A binder for this DUF600 family protein faces a mixed chemical problem. The site offers a strand whose backbone can accept and donate hydrogen bonds, but the nonpolar side chains nearby lie among charged ones, mostly acidic, which are costly to shield from water without a partner.

Target sequence: MAVPDQASLEIVGAAVLKAVPDGWGRAVLTVSAVAATMETRLAVEMLDGSVEGGESIDVDAQLACDDLRDRMYEDGVGTWYNATFVVTPDGGLEAEFDYDNPPFEGGGDADLLENDQEAYPRDAEHLPAWHPSRESARRS

Starting minibinder, 80 residues: YVITEEDVEQDYLEIEIGPNILTMEYYEDKDVVLIRAIYVTEDEDGNVLDVRQIFFAFKGREKQKKHIIKTMNEILKRFQ

Modelled complex:
Amino acid sequence: MAVPDQASLEIVGAAVLKAVPDGWGRAVLTVSAVAATMETRLAVEMLDGSVEGGESIDVDAQLACDDLRDRMYEDGVGTWYNATFVVTPDGGLEAEFDYDNPPFEGGGDADLLENDQEAYPRDAEHLPAWHPSRESARRS
Amino acid sequence: YVITEEDVEQDYLEIEIGPNILTMEYYEDKDVVLIRAIYVTEDEDGNVLDVRQIFFAFKGREKQKKHIIKTMNEILKRFQ
């Protein structure tokens, strides 16, 4: 199991803290990635119970997430497709990394997923059943 | 507007089509091109209802140049 880079986590946390409005209680940054493509979304839970979406995060957070993904690669295991970062005003950062569910809620192109397998190879036992490269492996 | 190789050789590019914004920024120290697509949904009065941001990171600007161009042009098509 790969260990996330602390410097990169701190950059993500700082970018979220910079983006949140006064009166915030909890911020959730979700990340979905494959090959060169990464989608991020920030949702901010306000102390009054409302949820604000569409907040912008600095480009530094995108680069930090890309670096996290690259550095968390383990030969034969691959790297994660999805991550969730939860930030609270007390300075807490919780991160979860998902290696097994498809990126983009299943909307990822087969070409991107195959390119990702070339860049971050997974053994057959770590390659998810839904992954298009399993089809290519059977035919080879 | 159509993205060309000359555009991708810039350090920074920003294109606005209606409320939507496309940016491209080159980080020379890492040799990374970062593309940001900002999709803005407005009501009939011009009030912002939703903003969604999608990022694309390309490692190796010269190696990835054709993919960067294709991606940026696909984003611009979605803006129309």

The binder's fourth strand initially runs along target Ala36 to Glu39. Each design is compared with the working design, the best so far, and its mutations are kept only if it ranks better. All structures and binding outcomes are computational predictions, and none has been measured.

## Design 1

Y27I, in the second strand, replaces a contact with target Val59, while I54L and F55V alter fourth-strand residues resting on target Glu39 and Gln62. The combination is predicted to weaken binding. It yields no reliable model of the complex, so the cause is unclear.

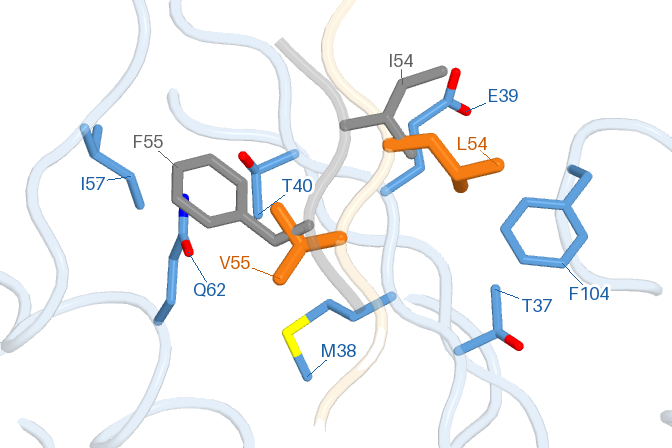
F55V and I54L near target Glu39 and Gln62, with old side chains gray, new ones orange and target residues blue. Each close-up shows one of several predicted models, with close polar atoms joined by dashes; only those that persist from model to model count as bonds in the text.

## Design 2

F55S and F58P remove rings that touch target Gln62 and Ala36. This design ranks worse. Its placement is uncertain, although proline, which lacks a backbone NH, may disturb the strand.

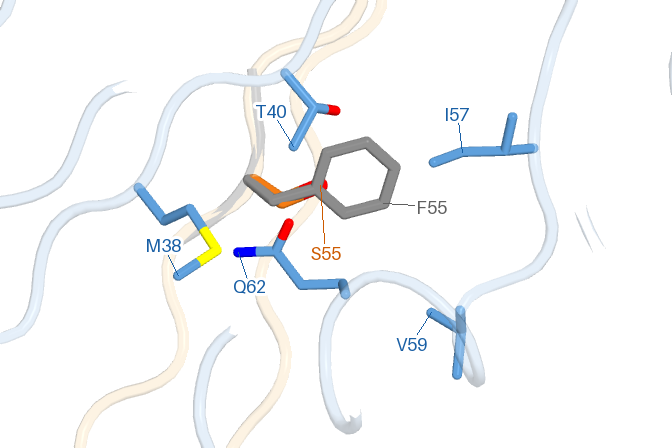
F55S, overlaid on the earlier pose, near target Met38 and Gln62.

## Design 3

V51L changes a contact with target Gly54, while R52H and I54M replace residues that form a salt bridge and pack with target Glu39, respectively. The set is predicted to be neutral. No dependable structure shows whether the effects are small or cancel.

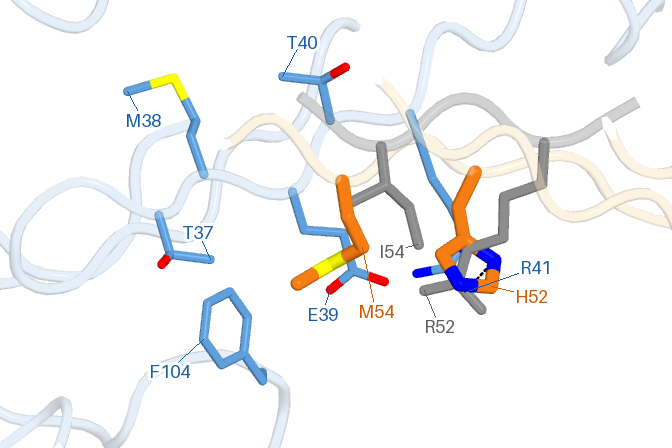
I54M and R52H near target Glu39 and Arg41.

## Design 4

R52Y alone replaces the arginine paired with target Glu39. It is predicted to strengthen binding and enters the working design. Tyr52 lies against target Arg41 and Gly53, while binder Phe55 leaves target Gln62. Removing a positive charge near Arg41 may be worth more than the salt bridge.

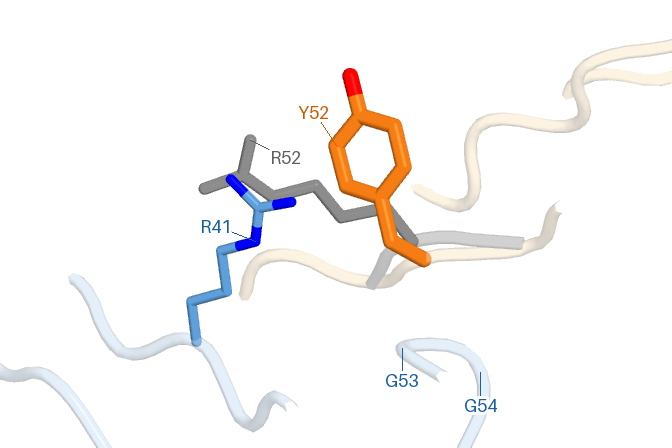
R52Y beside target Arg41 and Gly53, with the old binder overlaid on the new pose.

## Design 5

I54R changes the residue now covering target Glu39 and Arg41. In the second helix, Q64F replaces a hydrogen-bond partner of target Ala36 and Thr37, and H67K a neighbor of target Leu112. The result is expected to be a weaker binder. Its contacts are unresolved, but repulsion from Arg41 and lost hydrogen bonds are plausible costs.

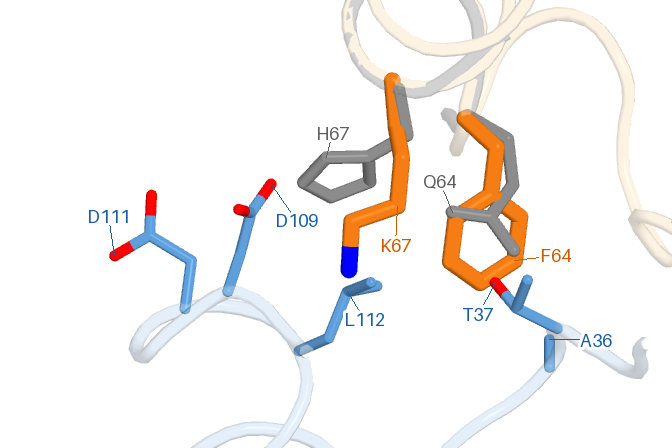
H67K and Q64F, overlaid on the earlier pose, near target Thr37 and Leu112.

## Design 6

I54M alone exchanges the isoleucine on target Glu39 and Arg41 for a flexible chain. The mutation is predicted to be deleterious. Met54 keeps only the Glu39 contact, suggesting that isoleucine's shape fits this spot better.

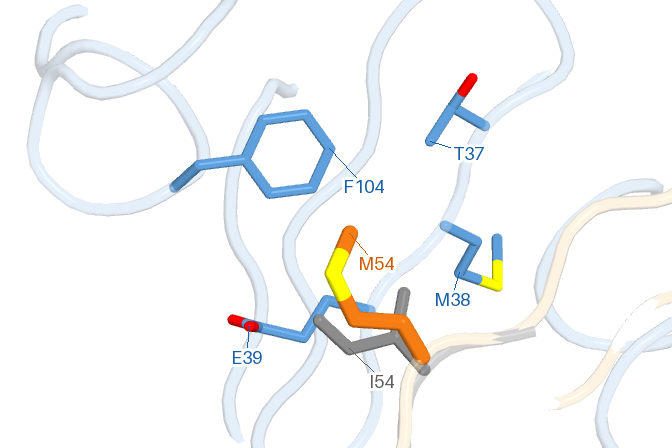
I54M near target Glu39, with the old binder overlaid on the new pose.

## Design 7

D50I alters a strand residue with no steady partner, F56Y adds a hydroxyl to the ring on target Glu39, and K70R changes a helix residue paired with target Asp109. The design is predicted to bind worse. Without a trustworthy pose, the loss remains unexplained.

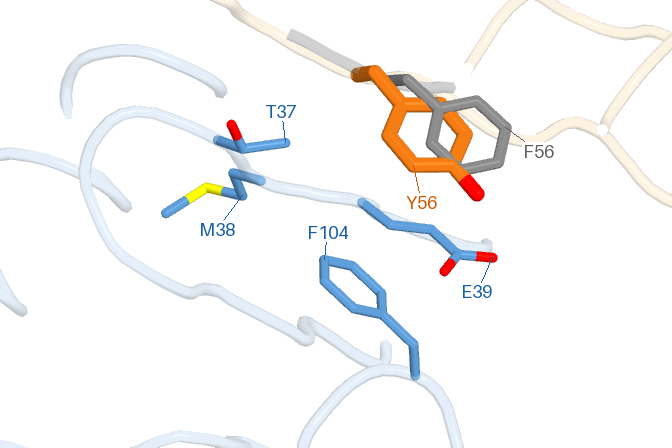
F56Y near target Thr37, Glu39 and Phe104.

## Design 8

Y52E replaces the ring on target Arg41 and Gly53, Q53V removes a side chain hydrogen-bonded to target Gly54 and Ser56, and F55D replaces the ring on target Ser56 and Ile57. The result ranks far better and becomes the working design.

Glu52 forms a salt bridge with target Arg41, while Val53 and Asp55 retain backbone hydrogen bonds to target Gly53 and Thr40. In the binder's third strand, Val32 now reaches target Val59, and Arg36 bonds to the backbone of target Ile57. Charge pairing, valine's preference for strands and reduced bulk at position 55 could all contribute, but their shares cannot be separated.

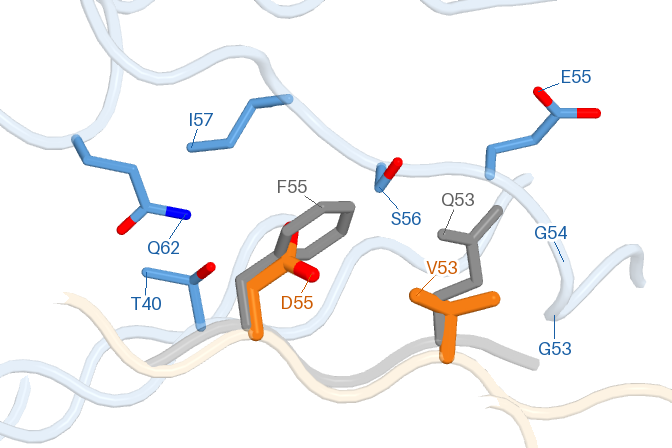
Q53V and F55D near target Thr40, Gly53 and Ser56.

## Design 9

V53T adds a hydroxyl beside target Gly54, and K59R replaces a fourth-strand lysine that touches target Leu63 and pairs with Asp66. The ranking is about the same. Thr53 gains a hydrogen bond to the Gly54 backbone, while Arg59 keeps the salt bridge and trades Leu63 for target Ala36, apparently an even exchange.

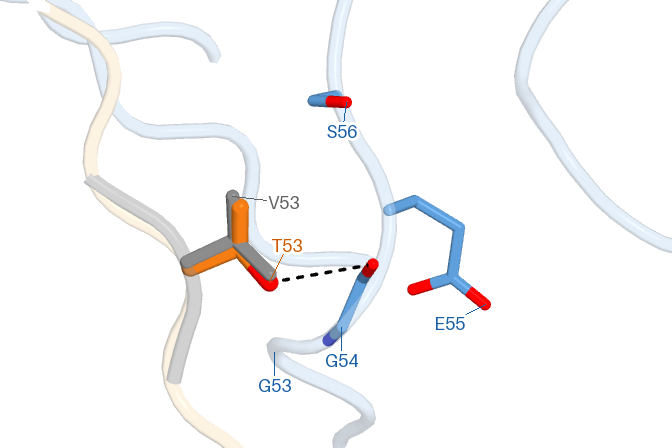
V53T beside target Gly53 and Gly54.

## Design 10

V32R puts a charge at the contact with target Val59, and I54V shortens the residue on target Glu39 and Arg41. Binding is predicted to weaken. Val54 keeps its partners and Arg32 pairs with target Asp66, but binder Lys30 loses target Val59 and Asp60, and binder Arg78 approaches target Arg41. These indirect costs may outweigh the new salt bridge.

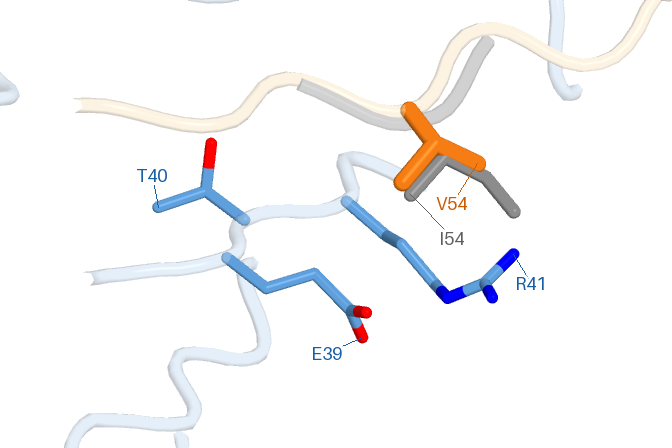
I54V against target Glu39 and Arg41.

## Design 11

D55S changes the residue bonded to the backbone of target Thr40, F58T removes the ring on target Thr37, and K70R alters the partner of target Asp109. Together they are predicted to be neutral. The backbone bond and salt bridge persist. Thr58 hydrogen-bonds to Thr37 while binder Gln64 loses its hydrogen bonds to the target, so gain and loss may balance.

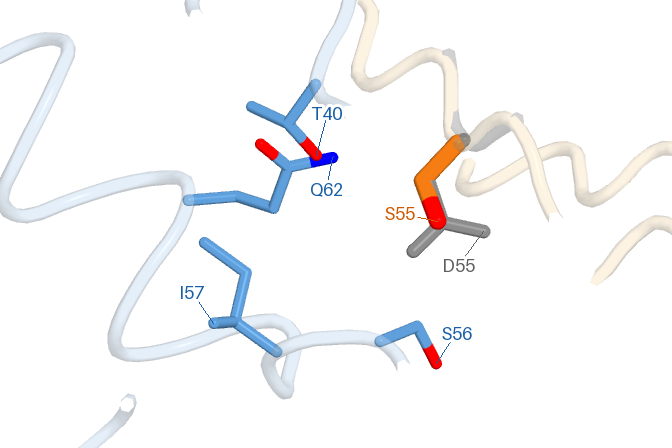
D55S near target Thr40 and Gln62.

## Design 12

R36L removes a side chain hydrogen-bonded to target Ser56 and Ile57. H67N alters contacts with target Asp111 and Leu112, and K70R the pairing with target Asp109. This design is expected to be a weaker binder. Leu36 only grazes Ser56, and Asn67 lacks the bond to Asp111. Arg70 pairs with both aspartates, which seemingly fails to compensate.

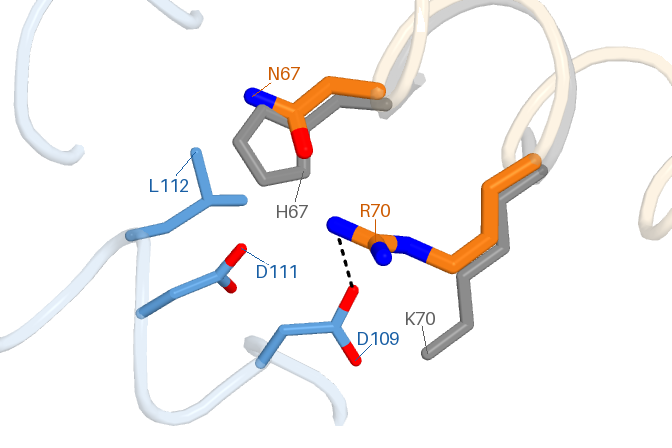
H67N and K70R near target Asp109, Asp111 and Leu112.

## Design 13

V53T alone changes the valine lying on target Gly54. Predicted binding is essentially unchanged. The hydroxyl bonds to that glycine's backbone, but binder Val51 stops packing there. The new bond may merely repay lost packing and hydration.

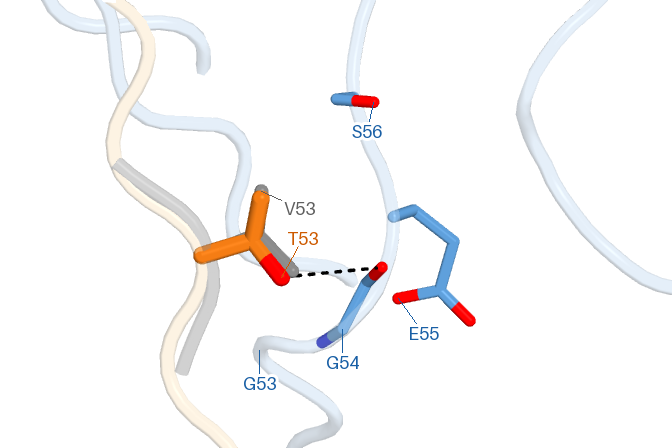
V53T alongside target Gly53 to Ser56.

## Design 14

E52S and K59M remove side chains that form salt bridges with target Arg41 and Asp66, respectively. The pair is predicted to be beneficial and is carried forward. Ser52 just brushes target Gly53, whereas Met59 keeps its backbone bond and nestles against target Ala36, Met38 and Asp66. Such packing may outweigh exposed ion pairs, though neither mutation is tested alone.

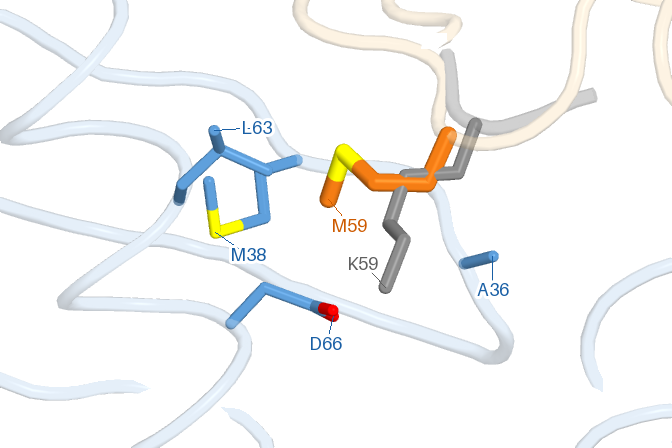
K59M among target Ala36, Met38, Leu63 and Asp66.

## Design 15

K30M, in a loop, and V32W change residues on target Val59 and Leu63, with the lysine also pairing with target Asp60. R36A truncates the partner of target Ser56 and Ile57. The design ranks worse. Trp32 spreads farther over the target helix, but the Asp60 salt bridge and the arginine's hydrogen bonds disappear, probably costing more than the added surface returns.

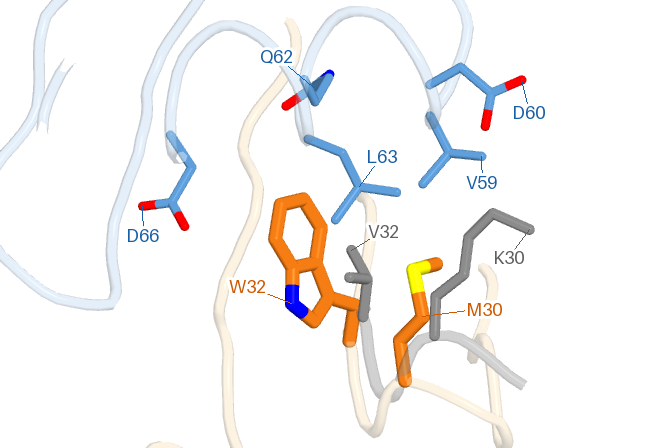
V32W and K30M near target Val59, Asp60 and Leu63.

## Design 16

K30Y and V32T alter the same residues facing target Val59, Asp60 and Leu63. The variant is predicted to bind worse. Tyr30 offers Asp60 a hydrogen bond instead of a salt bridge, Thr32 scarcely reaches the helix, and binder Asp55 loses a hydrogen bond to target Gln62. Any of these could matter.

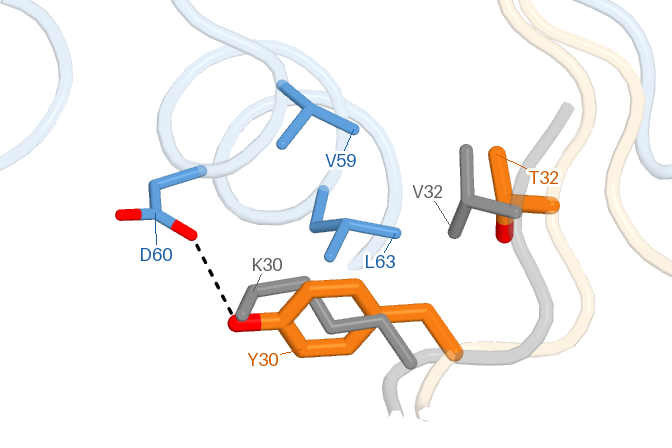
K30Y and V32T facing target Val59, Asp60 and Leu63.

## Design 17

A57L enlarges a fourth-strand residue on target Gln62, and M59K replaces the methionine on target Ala36, Met38 and Asp66. The design ranks about level with the working design. Leu57 reaches target Leu63 and Lys59 regains the Asp66 salt bridge, while binder Lys30 and Val32 leave target Val59. Either the changes offset each other or methionine is not essential.

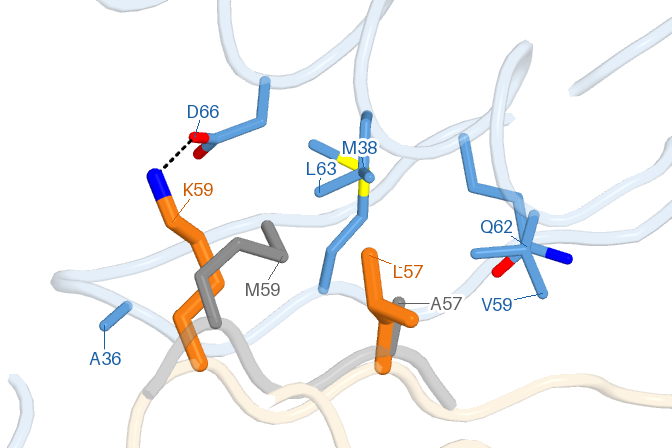
A57L and M59K near target Gln62, Leu63 and Asp66.

## What the target wants

Design 14 is the best overall and ranks far better than the start, from which it differs by R52S, Q53V, F55D and K59M. Its interface is modelled with confidence.

Final sequence: YVITEEDVEQDYLEIEIGPNILTMEYYEDKDVVLIRAIYVTEDEDGNVLDVSVIDFAFMGREKQKKHIIKTMNEILKRFQ

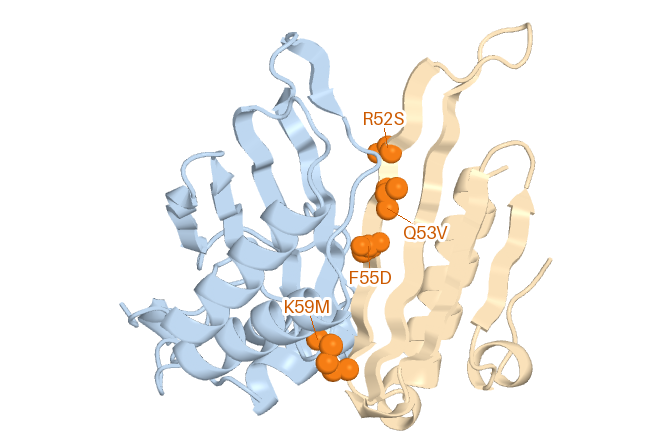
The final complex, with the target pale blue, the binder pale orange and side chains that differ from the start as orange spheres.

The predictions favor a binder strand whose backbone, at positions 51, 53, 55, 57 and 59, pairs with target Gly54, Gly53, Thr40, Met38 and Ala36. Along it they favor isoleucine at 54, valine or threonine at 53, and a small polar residue at 55. Serine at 52 with methionine at 59 ranks best, although lysine at 59 does about as well alongside Leu57.

Around this strand, the favored binder has Lys30 for target Asp60, a compact nonpolar Val32 for target Val59 and Leu63, and Arg36 for target Ser56 and Ile57. Its helix supplies Gln64 for target Ala36 and Thr37, His67 for target Leu112, and positive charges at 66 and 70 for target Asp111 and Asp109.

The predictions disfavor arginine near target Arg41 and methionine in place of binder Ile54. Less certainly, because the mutations come in groups, they also disfavor proline in the pairing strand and nonpolar replacements for binder Lys30 and Arg36.